Mutational analysis of a minibinder against a Yersinia fimbrial protein

The target was a fimbrial protein from Yersinia, modelled with this sequence: MAKTCEVLTPKINVPMGAVLKNTFKGVGSTSGERNFDIEVLCRGGVQANIVWQGGSSNGVITADSTSTSAGMGIQIFERDAPLVFDAEQPLGSLSTLTKLPYKARFYQTENRIAAGSLMTTAAFTVNYK

The starting design was a 64-residue minibinder: MKDKELAFITAVIIDDDTATVPMRDKDGNKIEIEKVEFFEEDGERYAYIYAANGELIKAKIVKN

Co-folded model of the target and the binder:
């Protein structure tokens, strides 16, 4: 029996739009919200997990070196909790096309915010057996 | 080397005191911004970012 999983969204772009600097009131302030999905097609009935890399505590990814902004990150949620990076997150038994829902929002990481572009990258891996 | 599966999560932070947003092109060079204009369309706010090189970036302003 051939058990396989394929990530149908191997490179996903999540444009958050824009926020105004003065919306934010200090470290931990949040604004904006965008849902996105990772799509996985599994066959043969598999037990799957996903591992995310590139973020830190509280589900936050900080700006990469191409960014011109400062003091702002992106907080990712898996269901009702901040995403846990560098750990297996169970996906359960998968046998068909599955959409894995996530939520992203702006998260102020420093007392001062510098306007500009915010570019963040996270890697993910779907494991199965 | 195999390519990694990646999520690129991108945004713009606008200085609403000065109507500015420092930006760079794909090569890392500073893009001069001529102006930022705000418009409301169908109940949503947008920023139109006009680069001196003629590019226009339209970004939806997310509400709190």
């Amino acid at each position: 029996m051939a058990k396989t999983c394929e990530v149908l969204t191997p490179k996903i772009n999540v444009p958050m739009g824009a926020v105004l600097k003065n919306t934010f009131k200090g470290v931990g302030s949040t604004s904006g919200e965008r849902n996105f999905d990772i799509e996985v097609l599994c066959r043969g009935g598999v037990q799957a997990n996903i591992v995310w890399q590139g973020g830190s505590s509280n589900g936050v990814i900080t700006a990469d070196s191409t960014s011109t902004s400062a003091g702002m990150g992106i907080q990712i949620f898996e269901r009702d909790a901040p995403l846990v990076f560098d750990a297996e997150q169970p996906l359960g038994s998968l046998s068909t096309l599955t959409k894995l829902p996530y939520k992203a929002r702006f998260y102020q990481t420093e007392n001062r915010i510098a306007a500009g572009s915010l570019m963040t990258t996270a890697a993910f891996t779907v494991n199965y057996k | 080397m195999k390519d990694k599966e990646l999520a690129f999560i991108t945004a713009v932070i606008i200085d609403d005191d000065t109507a500015t947003v420092p930006m760079r092109d794909k090569d890392g060079n500073k893009i001069e911004i001529e102006k930022v204009e705000f418009f409301e369309e169908d109940g949503e706010r947008y920023a139109y970012i006009y680069a001196a090189n003629g590019e226009l970036i339209k970004a939806k302003i997310v509400k709190n």

All structures and outcomes reflect a prediction model's judgement of the interface, and none was measured in a laboratory.

The first variant combined E5R, I13V and I61Q. Binder E5 had rested against target V7, P10 and F124, binder I13 against target K21, M72, I113 and A115, and binder I61 against target L20. The combination was predicted to be damaging and was not kept. R5 lost target P10, V13 exchanged target I113 for S69, and Q61 left target L20. Reduced hydrophobic packing may have been responsible, but no single mutation could be blamed.

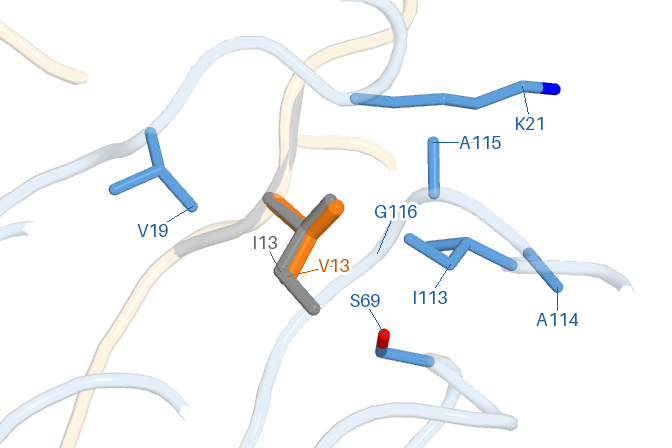
I13V is shown near target K21, S69, I113 and A115, with the old side chain gray, the new one orange and target residues blue. Only one of the repeated predictions is pictured each time, with dashes for its possible hydrogen bonds; the text follows the consensus of the predictions, so the two can differ.

I9E altered the binder's first strand, where isoleucine had lain among target V14, M16, I74 and I76. By the model, this variant was far less likely to bind than the starting design. No reliable pose emerged, probably because burying a carboxylate among nonpolar side chains is costly.

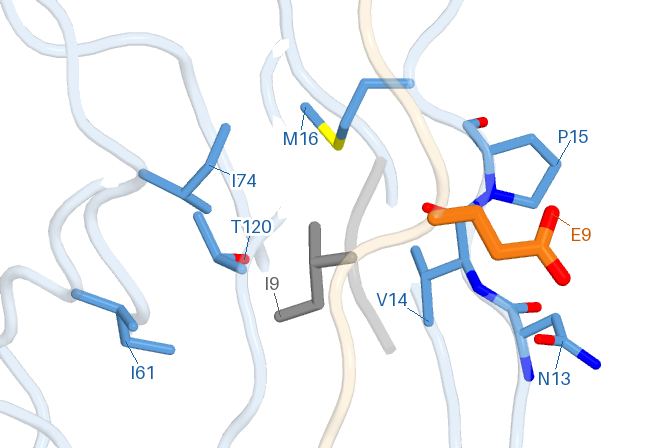
I9E is overlaid on the earlier pose near target V14, M16 and I74.

I13S replaced the isoleucine that reached target M72, I113 and A115. It was predicted to be severely damaging, and the binder could not be placed with confidence. Serine was presumably too small and polar for this largely hydrophobic site.

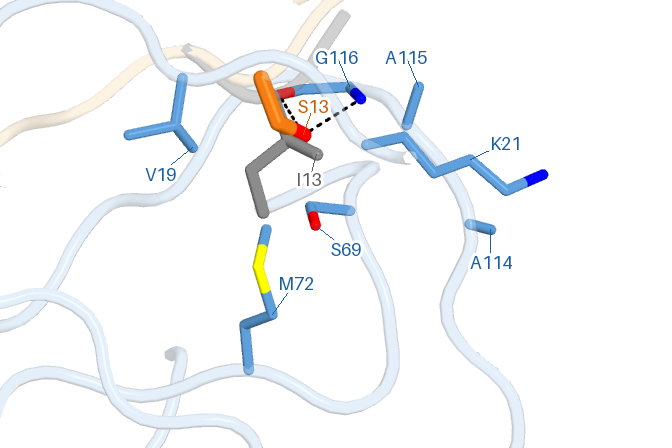
I13S is shown beside target K21, M72 and A115.

Another variant joined I9E with I14Y and D17E. Binder I9 had occupied the pocket around target V14 and M16, I14 had touched target A18 and L20, and D17 had made a salt bridge to target K21 and a hydrogen bond to N22. The model judged binding much less likely and gave no dependable pose. I9E alone had done the same, so the effects of the other mutations remained unknown.

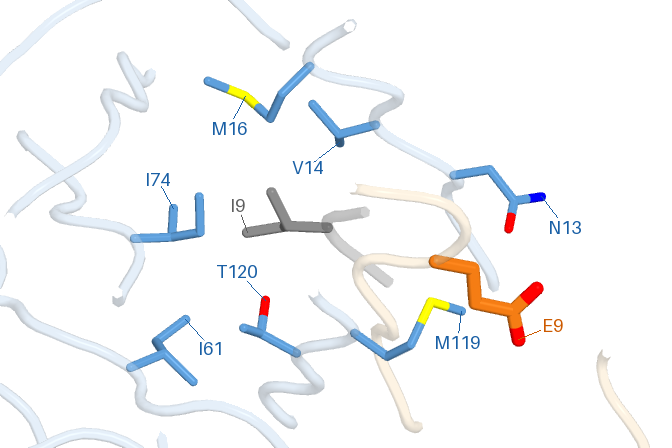
I9E is superimposed on the earlier pose among target V14, M16, I74 and T120.

T10V changed a binder residue that paired through its backbone with target V14 and M16 and leaned on M119. The mutation was predicted to be highly damaging, leaving the complex uncertain. Valine resembles threonine in shape, which suggested a role for the hydroxyl, but the contacts did not explain the result.

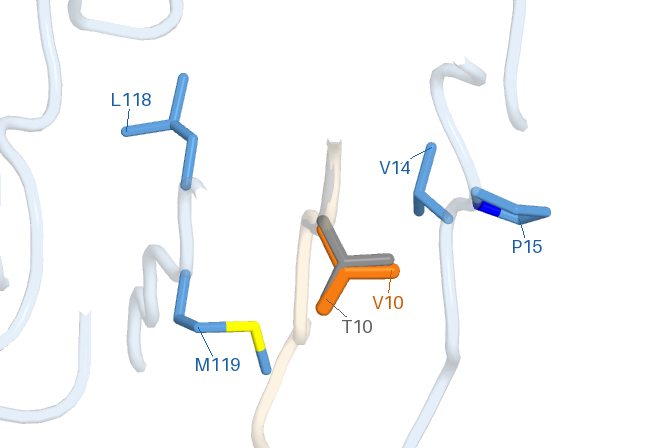
T10V is shown with target V14, P15 and M119.

I9A, T10L and V62R were introduced together. Binder I9 had filled its nonpolar pocket, T10 had met target M119, and V62 had touched target V19, G32 and F106. This variant was far less likely to bind, by the model, and had no trustworthy pose. An underfilled pocket at binder position 9 was one plausible cause among the three changes.

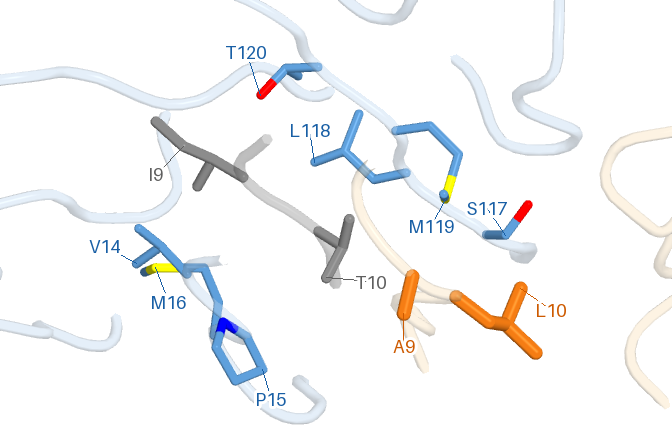
I9A and T10L are laid onto the earlier pose near target V14, M16 and M119.

The next variant carried D3N, I14F and D15V. Binder D3 had no persistent partner, I14 lay against target A18 and L20, and D15 formed a salt bridge with target K21. The set was predicted to be strongly damaging, with no clear binding arrangement. Loss of the charge pair or crowding by the aromatic ring could have contributed.

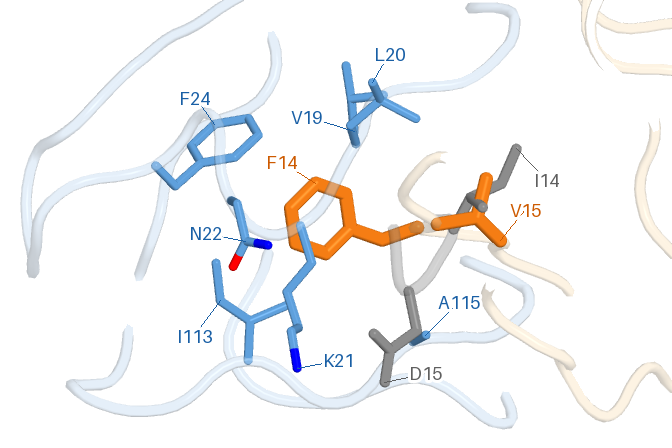
I14F and D15V are overlaid on the earlier pose beside target L20, K21 and N22.

A11F enlarged a binder side chain that sat against target M16, F106 and L118. Binding became much less likely in the model, which could not settle on a pose. The site probably had room for a methyl group but not for a phenyl ring.

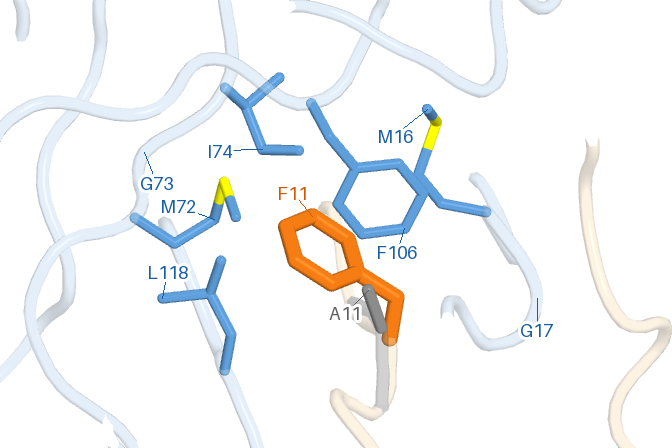
A11F is shown among target M16, M72, F106 and L118.

F8V removed a binder ring that had contacted target K11 and T121. The mutation was predicted to be tolerated, though it brought no gain and was not retained. V8 touched target M119 and preserved the backbone hydrogen bonds to I12 and V14, suggesting that strand pairing mattered more here than the ring.

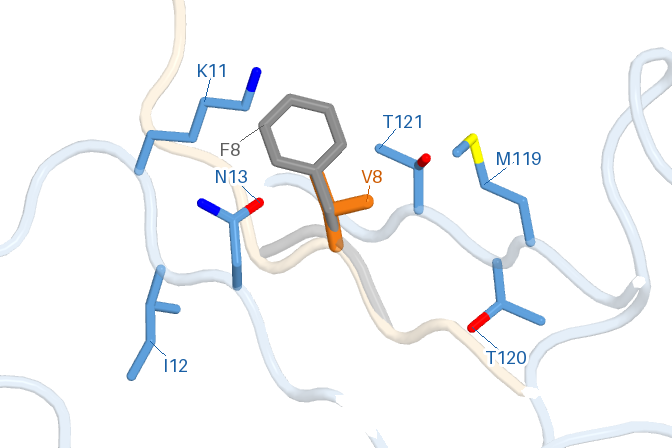
F8V is shown near target K11, M119 and T121.

R45S fell in the binder's third strand, where arginine only grazed target L20. The predicted likelihood of binding was essentially unchanged, and the mutation was set aside. Serine made no lasting target contact, consistent with a peripheral position.

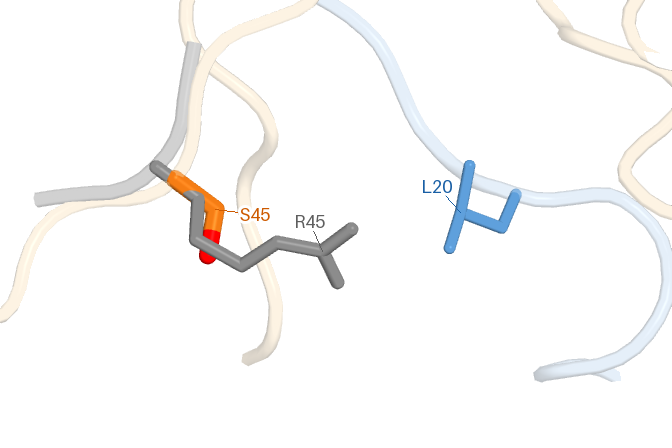
R45S is shown with target L20.

E5L replaced the binder glutamate lying against target V7, P10 and F124. The model treated it as tolerated, and the starting sequence remained the best design so far. Leucine kept the same partners and the backbone bond to target F124, so the negative charge appeared dispensable.

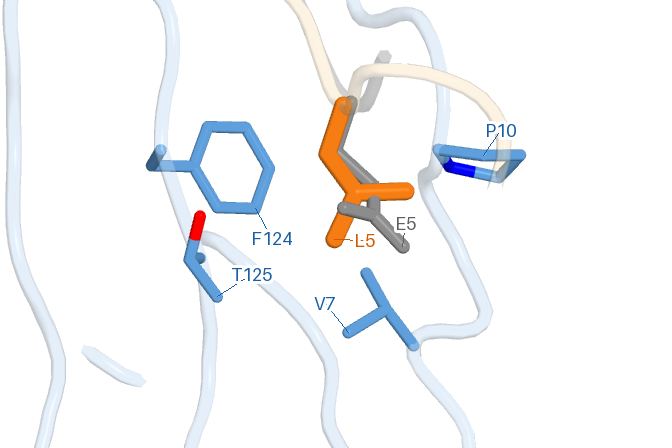
E5L is shown beside target V7, P10 and F124.

L6E, F8L and V62G were then combined. Binder L6 had touched target A123, F8 had touched target K11 and T121, and V62 had touched target V19, G32 and F106. This variant was predicted to be advantageous and became the best design so far, carrying all three mutations forward. E6 formed a salt bridge with target K11 and contacted T121, L8 met target M119, and G62 retained only its backbone bond to target A18. The new charge pair was a plausible source of the gain, although no variant isolated it.

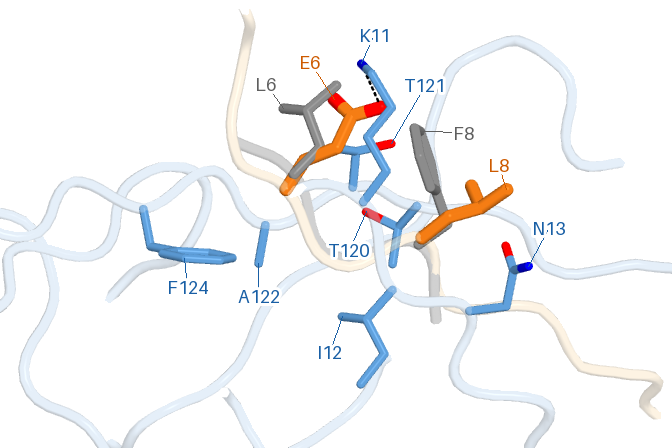
L6E and F8L are shown near target K11, I12 and T121.

On this background, I61V shortened the binder loop residue that rested on target L20. The mutation was predicted to be severely damaging and was dropped. Valine lost that contact and only brushed target A18. As glutamine had also lost target L20, both reach and hydrophobicity may have been needed, though this hardly explained so large an effect.

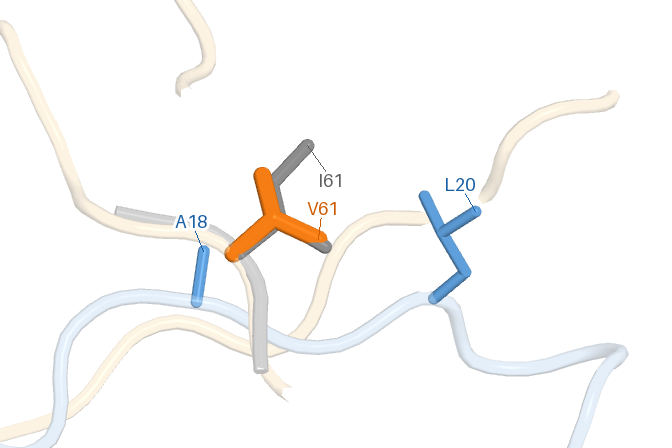
Binder I61V is shown beside target A18 and L20.

R24A truncated a binder loop arginine that had lain against target T68. By the model, the variant was more likely to bind, and it became the best design so far. The backbone of A24 formed a hydrogen bond with target S117, while binder M23 gained contact with S117 and binder K26 replaced T10 against target M119. Removing the long side chain may have let the loop settle closer to the target strand.

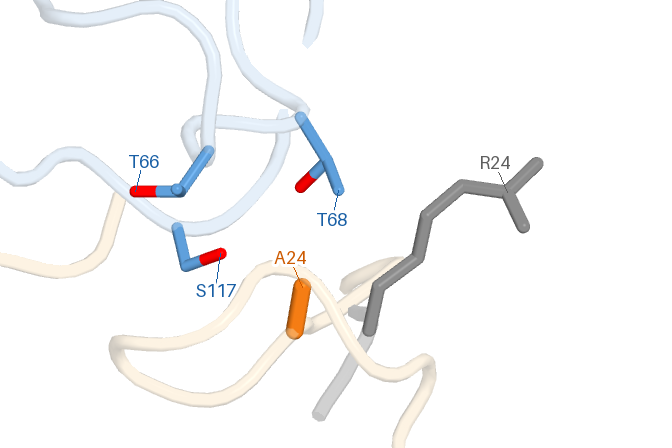
R24A is shown with target T66, T68 and S117.

A11R, I13S and I14D were next applied to that design. Binder A11 had faced target M16 and F106, I13 had nestled among target K21, M72, F106, A115 and L118, and I14 had covered target A18 and L20. Together they were predicted to be highly damaging, and no credible pose remained. Charged and polar groups probably suited these nonpolar sites poorly, in keeping with the earlier result for I13S alone.

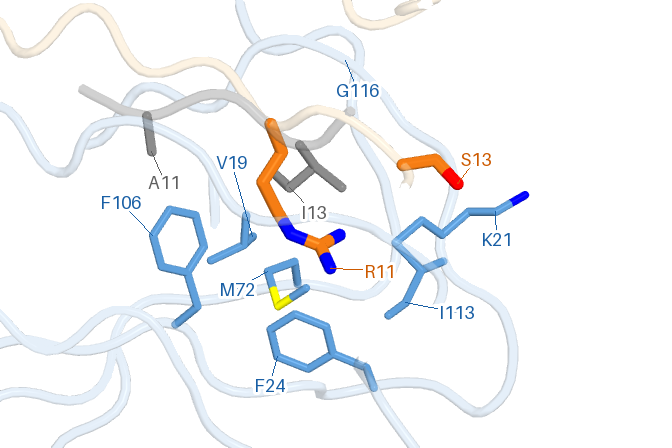
I13S and A11R are laid onto the earlier pose near target M72, F106 and I113.

Another variant comprised T10M, D15T and G62L. Binder T10 had backbone bonds to target V14 and M16, D15 paired with target K21, and G62 had a backbone bond to target A18. The model found it far less likely to bind than the best design so far. M10 touched target N13 and M119, T15 met target K21 without a salt bridge, and L62 touched target G32 but lost the bond to A18. Binder D16 also lost its hydrogen bonds to the target backbone. The added packing apparently failed to offset these polar losses.

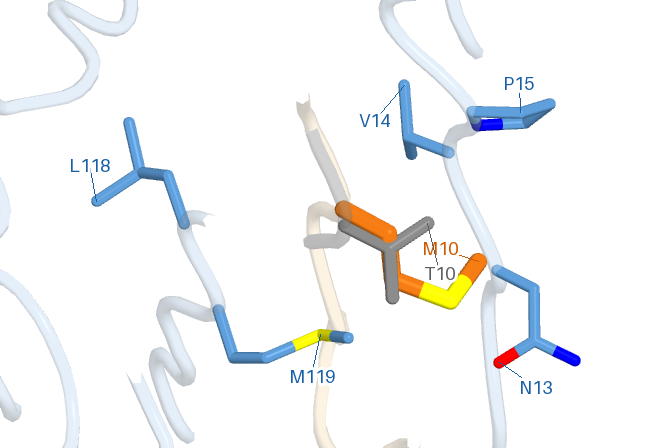
T10M is shown near target N13, V14 and M119.

M1K, D15N and K26V followed. Binder M1 had no regular partner, D15 held the salt bridge to target K21, and K26 lay on target M119. The predicted effect was strongly damaging. K1 skimmed target Y128 and V26 kept target M119, but N15 made only glancing contacts, and binder D16 again lost its bonds to the backbone of target K21 and N22. The charge on D15 may have anchored this loop, although it was never removed alone.

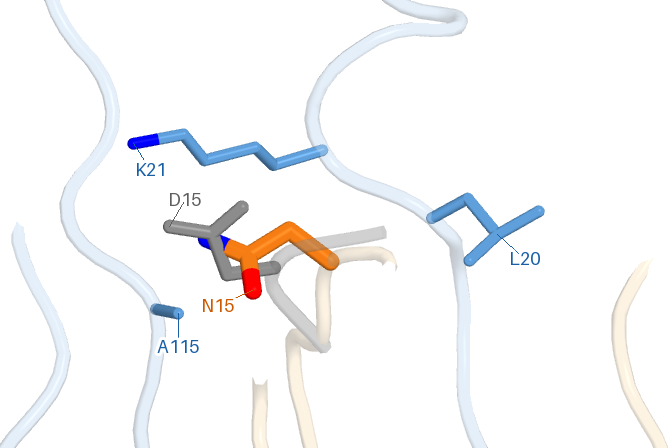
D15N is shown beside target L20, K21 and A115.

N64Y changed the binder's C-terminal residue, which had formed a hydrogen bond with target S31. It made binding much less likely, by the model. Tyrosine only brushed target T23, T30, S31 and G32, and binder K26 lost target M119. The ring probably could not reproduce the compact amide's hydrogen bond, though the contacts accounted only partly for the size of the effect.

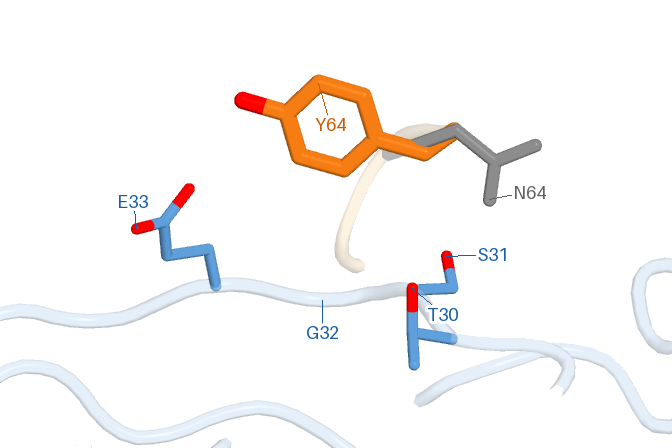
N64Y is shown near target T30, S31 and G32.

The best design overall carried L6E, F8L, R24A and V62G, and was predicted to be far more likely to bind than the starting design. Its sequence was: MKDKEEALITAVIIDDDTATVPMADKDGNKIEIEKVEFFEEDGERYAYIYAANGELIKAKIGKN

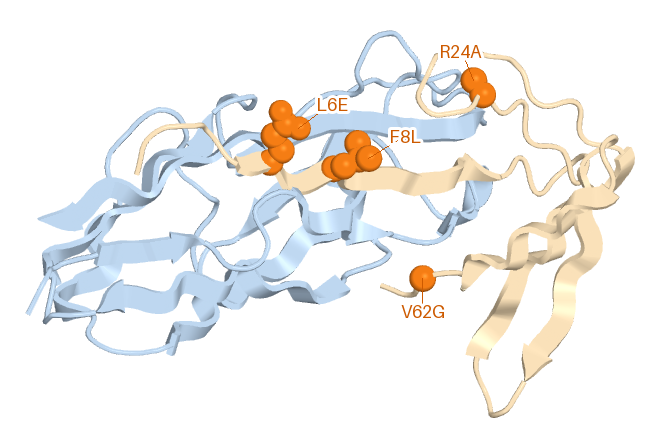
The final complex is shown with the target pale blue, the binder pale orange and the side chains that differ from the start as orange spheres.

Taken together, the predictions favored a binder strand, spanning positions 5 to 14, whose backbone paired with target P10 to K21 on one side and G116 to F124 on the other. Its pocket-facing side chains were best kept nonpolar and matched in size, with isoleucine at binder positions 9 and 13 and alanine at 11. A charge at 9, a bulky ring at 11 and a small polar residue at 13 were each strongly disfavored, as was valine in place of T10. Binder position 5 accepted leucine, and position 8 accepted smaller aliphatic residues.

Around this strand, the predictions favored designs with acidic residues at binder positions 6 and 15, opposite target K11 and K21, and isoleucine at 14, although that evidence came only from combined mutations. Single mutations supported isoleucine at binder position 61 against target L20, asparagine at 64 beside target S31, and alanine at 24, where the loop approached target S117. Shortening binder I61 or placing a bulky ring at position 64 was, by the model, best avoided.